# Side-chain replacements at a minibinder interface with Dau c 1.0401

The target is the carrot isoallergen Dau c 1.0401: MGVQKTEAEVTSSVSAEKLFKALCLDIDTLLPQVLPGAIKSSETLEGDGGVGTVKLVHLGDASPFKTMKQKVDAIDKESFTYAYSIIDGDILLGFIESINNHFAYVPNADGGCTVKSTITFNTKGDAVVPEENIKFANDQNRAIFQAVEAYLIAN

The starting design is a 76-residue minibinder: ESFVARLRRALGPKGKDIFKEALVLVWMEGYNSETLRKIKERFRNSDNPVLQEIAGLSDDELSAMLREAMSGAPFH

A model of the two together, with the target as the first chain:
Amino acid sequence: MGVQKTEAEVTSSVSAEKLFKALCLDIDTLLPQVLPGAIKSSETLEGDGGVGTVKLVHLGDASPFKTMKQKVDAIDKESFTYAYSIIDGDILLGFIESINNHFAYVPNADGGCTVKSTITFNTKGDAVVPEENIKFANDQNRAIFQAVEAYLIAN
Amino acid sequence: ESFVARLRRALGPKGKDIFKEALVLVWMEGYNSETLRKIKERFRNSDNPVLQEIAGLSDDELSAMLREAMSGAPFH
């Protein structure tokens, strides 16, 4: 089993509390509004939105993948941190065991936010995810972040 | 409308599935000459004229197209 990890940071004029609420707590409602067609649907298989919640996400037609299961690993509303994992889905392709995502929304002194993200790929056997595709995972998170940020600034 | 959205409409249902095979392959193997060669051969051997045209692109052009299409499918 292998572990490949990538980290990213981005800054925003939007507060940590607002970004955390939108991107972690309200994202299921907000994502269809800000990125129409990104997902077809999402349904809760277990839980109520808290830690341990499992969601089945049906991806949009633009995606090469059809579905994924996401499990909420950790939520800390006081420190604005959120962690979830992709535990099943055709994105894993039999060579990835799971993908872990961790986000921290850190307030800046000026009222904005520094968002710190970590993506961990846990691979099966000797499998290795191509490095460019690890970097693309950051680009995917950035695209969602930018769409939500723009929405929050405009509204 | 994005270039990739227009492309997907022009491909039709079967063409879209074949295009998605290419995206899965680069996700698994990366954007290298052997992987792109496999993709071009698959597209060339399809009976889809849009895919056959795409098979005629240079490696750089095909790579850029596939990266753009992959970027249009965020997962969070």

The site combines a target loop, Asp61 to Phe65, a hydrophobic patch around Ile91 and Leu93, and a helix bearing Glu132, Asn133, Gln140 and Ile144. Binder Arg8 and Lys20 hydrogen-bond to the loop's backbone, while Val24, Trp27 and Met28 of binder helix 2 cover the patch. Binder Arg67 pairs with target Glu132, and the binder's tail, residues 73 to 76, reaches from the loop to target Ile144.

All structures and effects here come from a structure prediction model, and real binding may differ. Each mutant is made from, and compared with, the best design so far, called the working design.

## Helix 2 and the tail

Lys20Phe/Ala73Ser/His76Gln makes predicted binding far weaker. Phenylalanine cannot reproduce the lysine side chain's hydrogen bonds to target Asp61 and Ser63, but the mutant has no reliable placement, so no single replacement can be blamed.

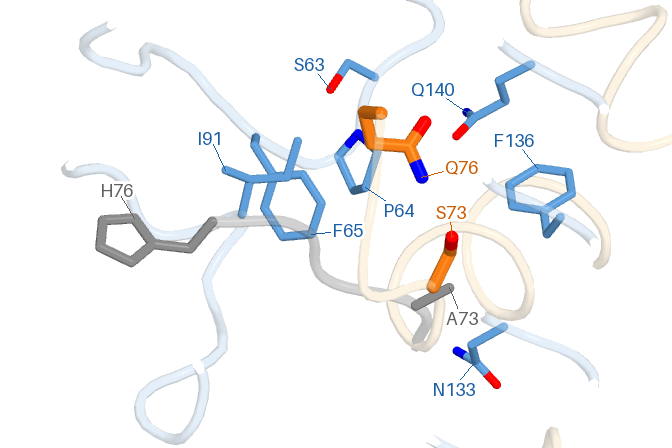
His76Gln and Ala73Ser near target Ser63, Phe65 and Gln140, with the old binder laid onto the new pose (old side chains gray, new orange, target blue). Here and below, any dashes link polar atoms that lie close in one sampled model; the text goes by what most predictions agree on, which may be fewer bonds.

With Val24Met/Met28Tyr/Arg67Trp/His76Ile, predicted binding is again far weaker, and the docking is uncertain. Two side chains touching target Leu93 grow and the salt bridge to target Glu132 becomes impossible, so crowding or lost charge may contribute.

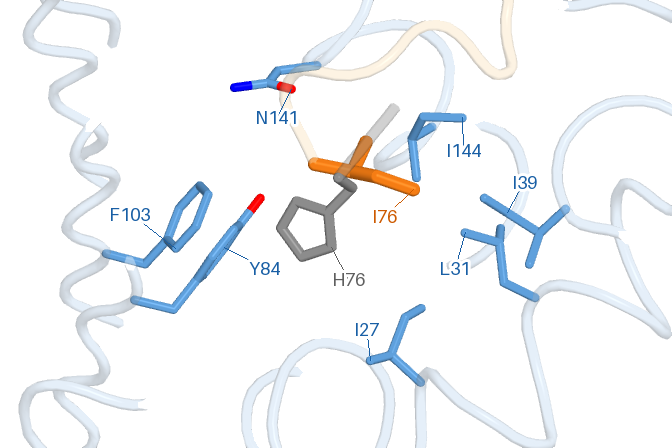
His76Ile near target Tyr84, Asn141 and Ile144.

Lys20Gln/Val24Phe/Phe75Leu also gives far weaker predicted binding. Binder Phe75 normally lies against target Met68, Ile91 and Gln140. Leucine might fill that space less well, although no dependable complex emerges to show it.

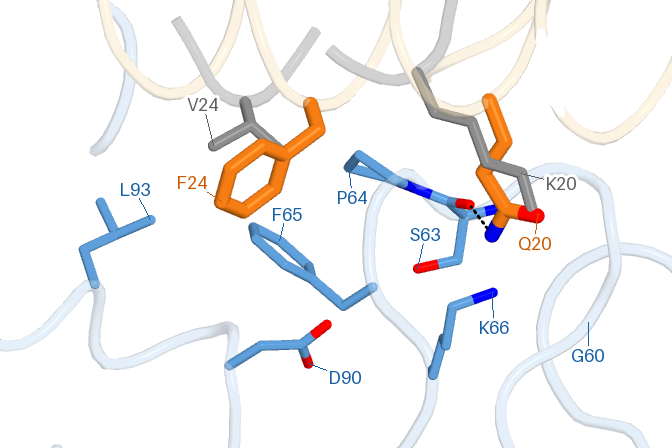
Lys20Gln and Val24Phe near target Pro64, Phe65 and Leu93.

For Val26His/Phe75Gln/His76Tyr, predicted binding is far weaker, with no settled pose. Binder Val26 bonds to target Asn133 through its backbone, which histidine retains, whereas glutamine puts a polar amide in the largely hydrophobic surroundings of binder Phe75, a plausible cost.

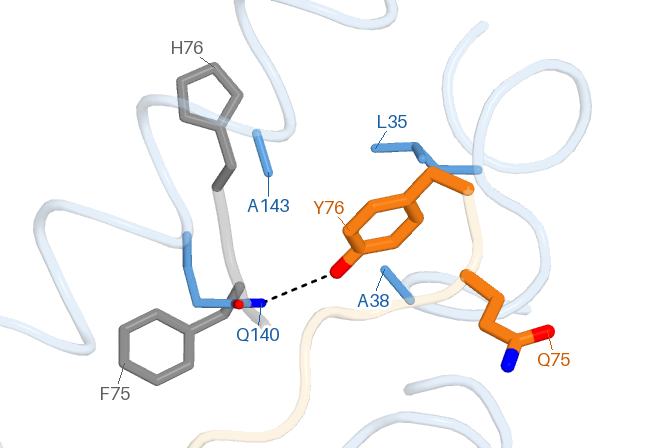
His76Tyr and Phe75Gln near target Leu35, Ala38 and Gln140, old binder superimposed.

Lys20His/Met28Gln/Pro74Met/His76Trp weakens predicted binding sharply. It alters contacts with the target's loop, Leu93 and Ile144 at once, and the resulting structure is too uncertain to separate these effects.

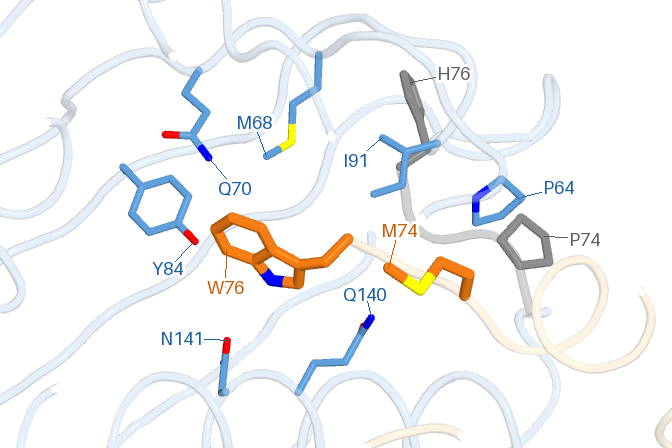
His76Trp and Pro74Met near target Met68, Tyr84 and Ile91, old binder superimposed.

Predicted binding of Met70Phe/Pro74Ser/His76Gln is far weaker too. In the working design, binder Met70 rests on target Pro64 and binder Pro74 on target Ile144. Losing proline may loosen the tail, but the mutant cannot be placed with confidence.

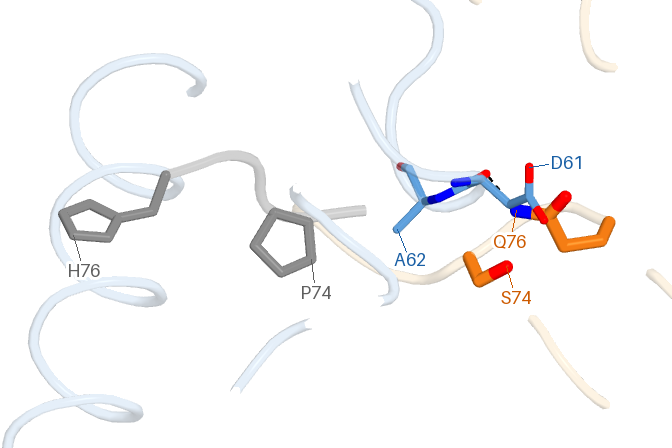
His76Gln and Pro74Ser near target Asp61 and Ala62, old binder superimposed.

## Around target Ser63 and Leu93

Met28Arg/Lys38Glu/Ala73Ser makes predicted binding stronger and becomes the working design. Binder Ser73 gains a hydrogen bond to target Ser63 as binder Lys20 loses its own, and binder Pro74 reaches target Ala38. Binder Arg28 only grazes the patch and Glu38 makes no lasting contact, so the new hydroxyl is a plausible contributor, though not tested alone.

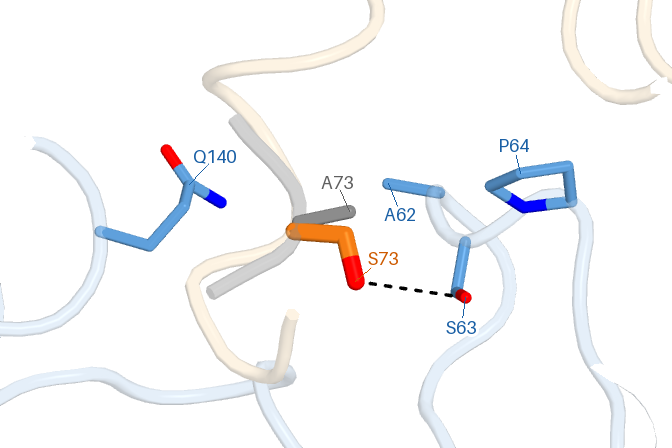
Ala73Ser near target Ala62, Ser63 and Pro64.

With Lys20His/Ala64Asp/Pro74Ser/His76Leu, predicted binding is weaker. Binder Leu76 meets target Ile91 and Ala137, but serine gives up proline's packing against target Ala38 and Ile144. The hydrogen bond from binder Ser73 and the contact of binder Trp27 with target Leu93 also disappear, and these losses may outweigh the gains.

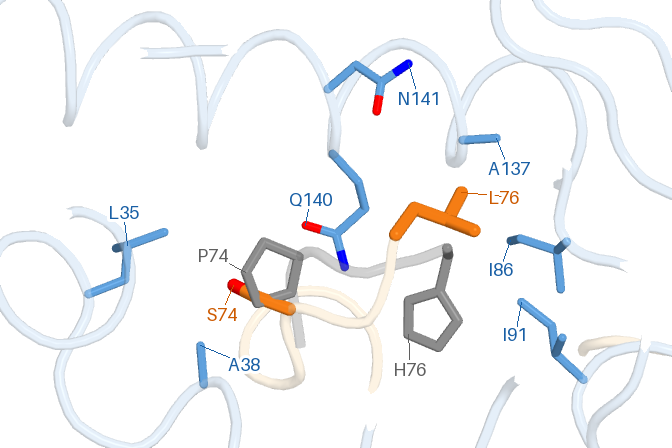
His76Leu and Pro74Ser near target Ala38, Ile91 and Ala137.

Arg8Lys/Lys20Phe/Met65Leu leaves predicted binding far weaker. Both binder side chains that hydrogen-bond to the backbone of target Asp61 and Ala62 change together. This might release the loop, although there is no trustworthy pose to check.

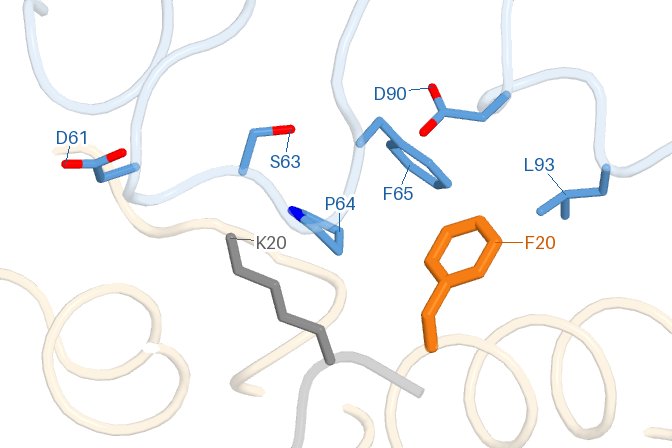
Lys20Phe near target Asp61, Pro64 and Phe65.

For Val24Phe/Ser73His/Pro74Ser, predicted binding is far weaker, and the binder docks differently. Its Phe24 spreads over target Leu93, Phe95 and Val129, but the tail leaves target Ser63 and Ile144, with binder His73 bonding to target Asp88 and Lys124. The added packing apparently does not compensate.

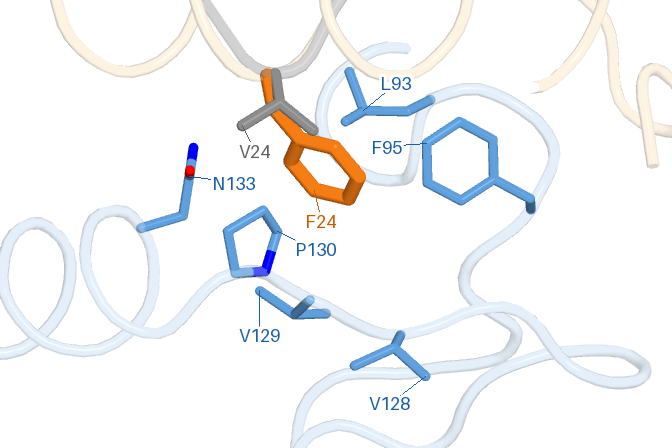
Val24Phe near target Leu93, Phe95 and Val129, old binder superimposed.

Arg28Phe/Glu29Trp/Arg67Glu/Ser73Leu likewise yields far weaker predicted binding, without a credible complex. Glutamate would place a like charge opposite target Glu132, and leucine lacks a hydroxyl for target Ser63; either could matter.

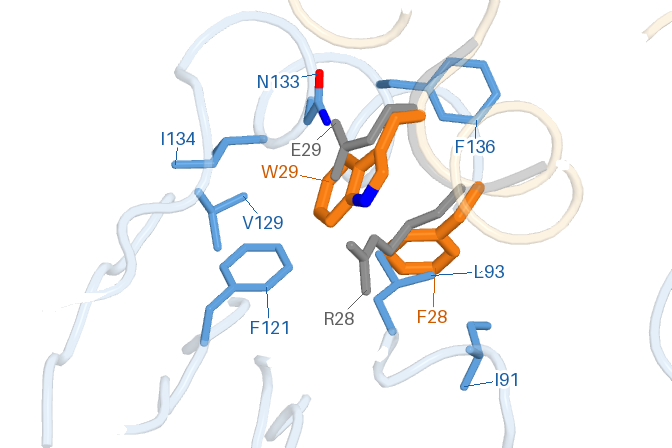
Glu29Trp and Arg28Phe near target Leu93, Phe121 and Asn133, old binder superimposed.

Lys20Phe/Glu34Lys/His76Leu makes predicted binding far stronger, and all three replacements are carried forward. Binder Phe20 trades a hydrogen bond for packing against target Phe65, Asp90 and Leu93. Binder Leu76 touches target Ile144 and bonds through its backbone to target Tyr84 and Asn101, while binder Lys34 has no steady partner. Binder Ser2 and Val4 take over from Arg8 at target Ala62. Both new hydrophobic residues appeared in earlier, weaker mutants, so their value seems to depend on the accompanying sequence.

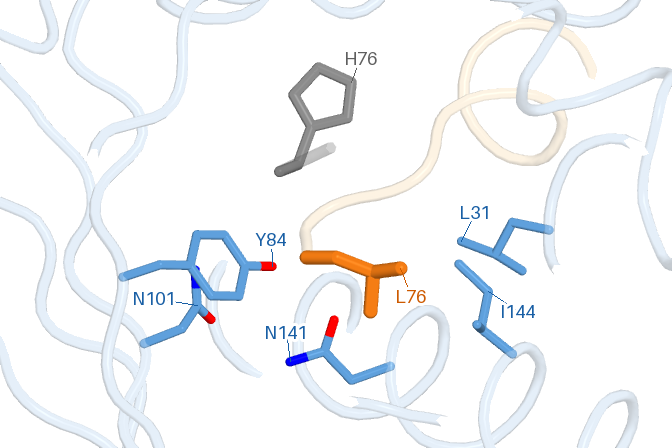
His76Leu near target Tyr84, Asn101 and Ile144, old binder superimposed.

## The hydrophobic patch and its rim

With Val24Pro/Leu25Lys/Met65Leu, predicted binding is far weaker. The binder shifts, and its residue 24 leaves target Leu93 for a glancing contact with target Ala143. Binder positions 25 and 65 make no steady target contact, so any effect there is probably indirect, perhaps through the binder's own packing.

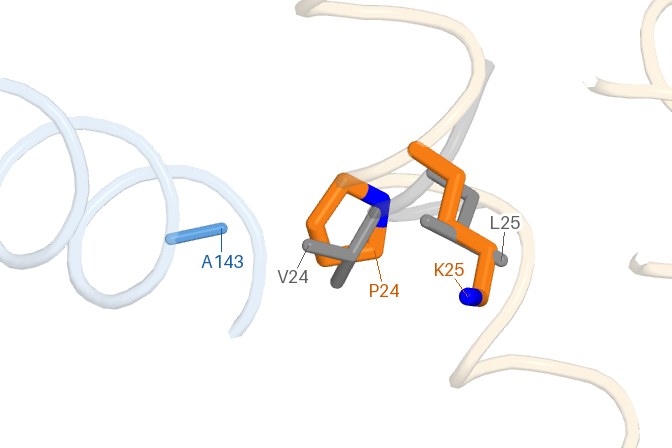
Val24Pro and Leu25Lys with target Ala143, old binder superimposed.

Arg8Lys/Arg28Met/Gly56Asn/Ser73Ala gives weaker predicted binding. Lysine still bonds to the target loop, and methionine still touches target Phe95. Hydrogen bonds from binder positions 73 and 2 to target Gln140 and Asp61 are lost, but the tail gains others, so the contacts do not clearly explain the result.

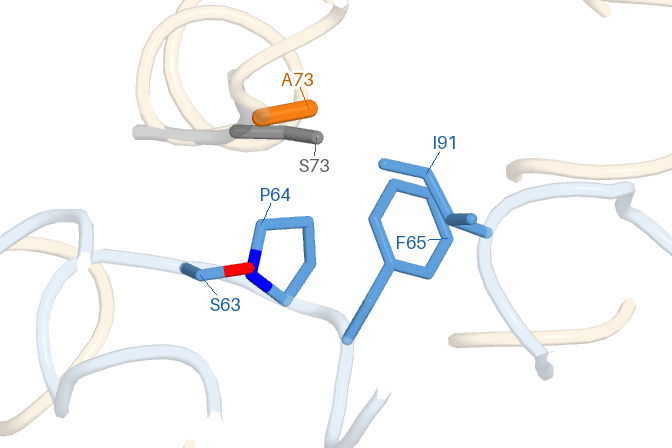
Ser73Ala near target Ser63, Phe65 and Ile91.

Predicted binding of Lys16Trp/Val24Pro/Gly56Glu/Met65Leu is slightly stronger, and this mutant becomes the working design. Tryptophan removes a positive charge near target Lys66 and lies against target Pro64, which may explain the gain. Binder Pro24 keeps the contact with target Leu93, though binder Phe20 loses it, and binder Glu56 and Leu65 have no steady target partner. Since Val24Pro and Met65Leu are tolerated here, suspicion for the earlier displacement falls on Leu25Lys, unless the other replacements compensate.

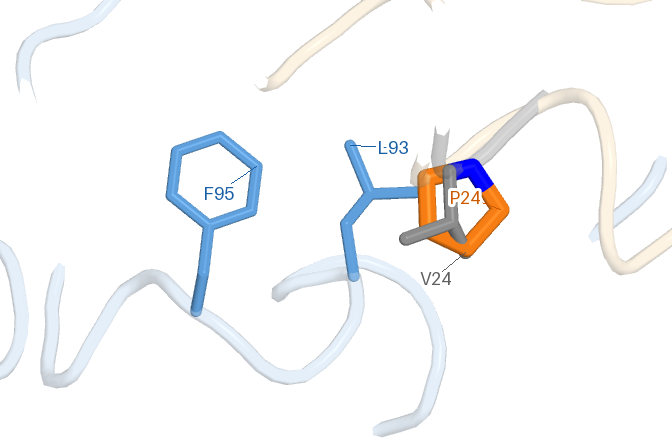
Val24Pro near target Leu93 and Phe95.

Trp27Ser/Arg28Leu/Ala69Trp/Phe75Leu makes predicted binding far weaker and leaves the placement unresolved. In the working design, binder Trp27 sits among target Leu93, Phe95, Ile96, Phe121 and Val129. Serine cannot fill that space, making it a likely cause among the four replacements.

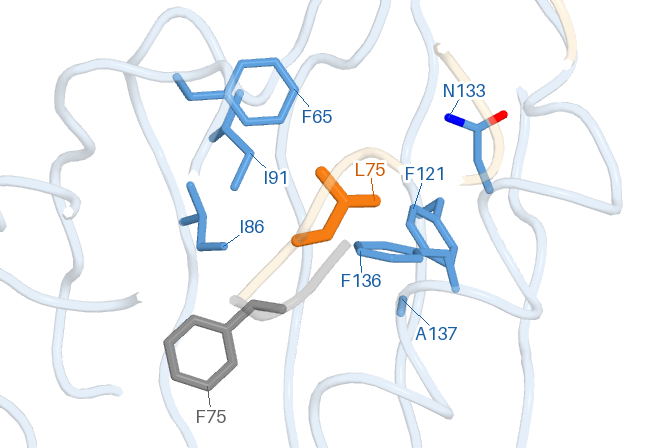
Phe75Leu near target Phe65, Ile91 and Phe136.

With Phe20Ile/Pro74Thr/Leu76His, predicted binding is weaker. Isoleucine retains contact with target Phe65, and binder His76 hydrogen-bonds to target Tyr84, Asn101 and Asn141. Threonine, however, only brushes the surface, whereas proline fits against target Ala38, Ile39, Leu59 and Ile144. The polar gains seem not to repay the lost packing.

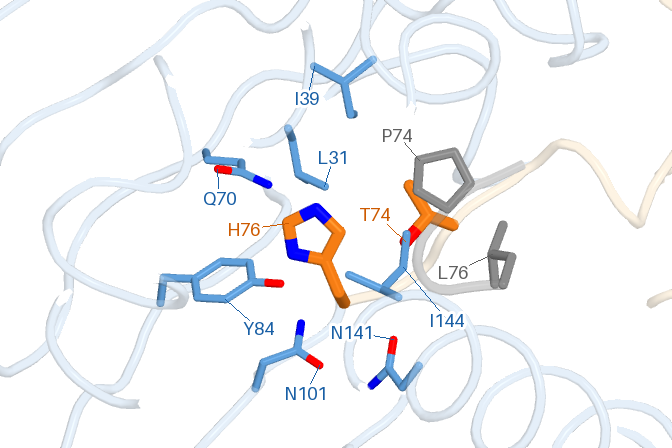
Leu76His and Pro74Thr near target Ile39, Tyr84 and Ile144, old binder superimposed.

## The whole interface

The best design is the Lys16Trp/Val24Pro/Gly56Glu/Met65Leu mutant, which also inherits Met28Arg/Lys38Glu/Ala73Ser and Lys20Phe/Glu34Lys/His76Leu. Its predicted binding is far stronger than that of the starting design, and its interface is modelled with confidence.

Its sequence is: ESFVARLRRALGPKGWDIFFEALPLVWREGYNSKTLREIKERFRNSDNPVLQEIAELSDDELSALLREAMSGSPFL

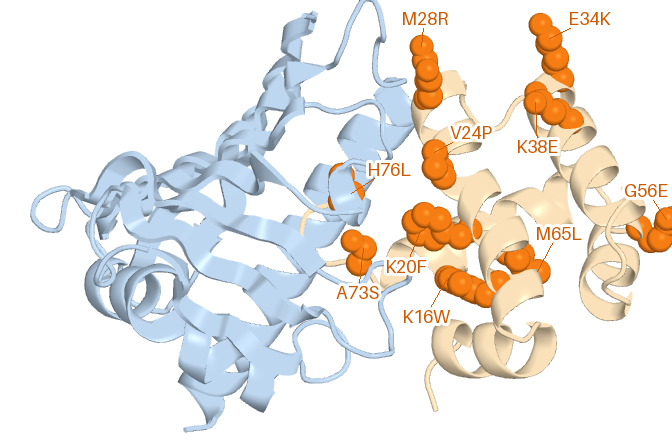
The final complex, with the target pale blue, the binder pale orange and side chains that differ from the start as orange spheres.

The predictions favor a largely hydrophobic face with polar anchors, although no replacement is tested alone. On binder helix 2, this means a large aromatic residue at 27 for the patch around target Leu93, and aromatic residues at 16 and 20 for target Pro64 and Phe65. In the binder's tail, they favor serine at 73 near target Gln140, proline at 74 and phenylalanine at 75 against target Ile144, and leucine at 76 beside target Phe65 and Ile91. At the edges, the favored designs keep binder Arg8 near the target loop and binder Arg67 opposite target Glu132.

Weaker predicted binding accompanies every mutant that shrinks binder Trp27 or Phe75, replaces Pro74, Arg8 or Arg67, enlarges residue 24 or puts a charge at 25, so these are the changes to avoid. Replacements such as Lys20Phe appear in both stronger and weaker mutants, and deserve testing in more than one background.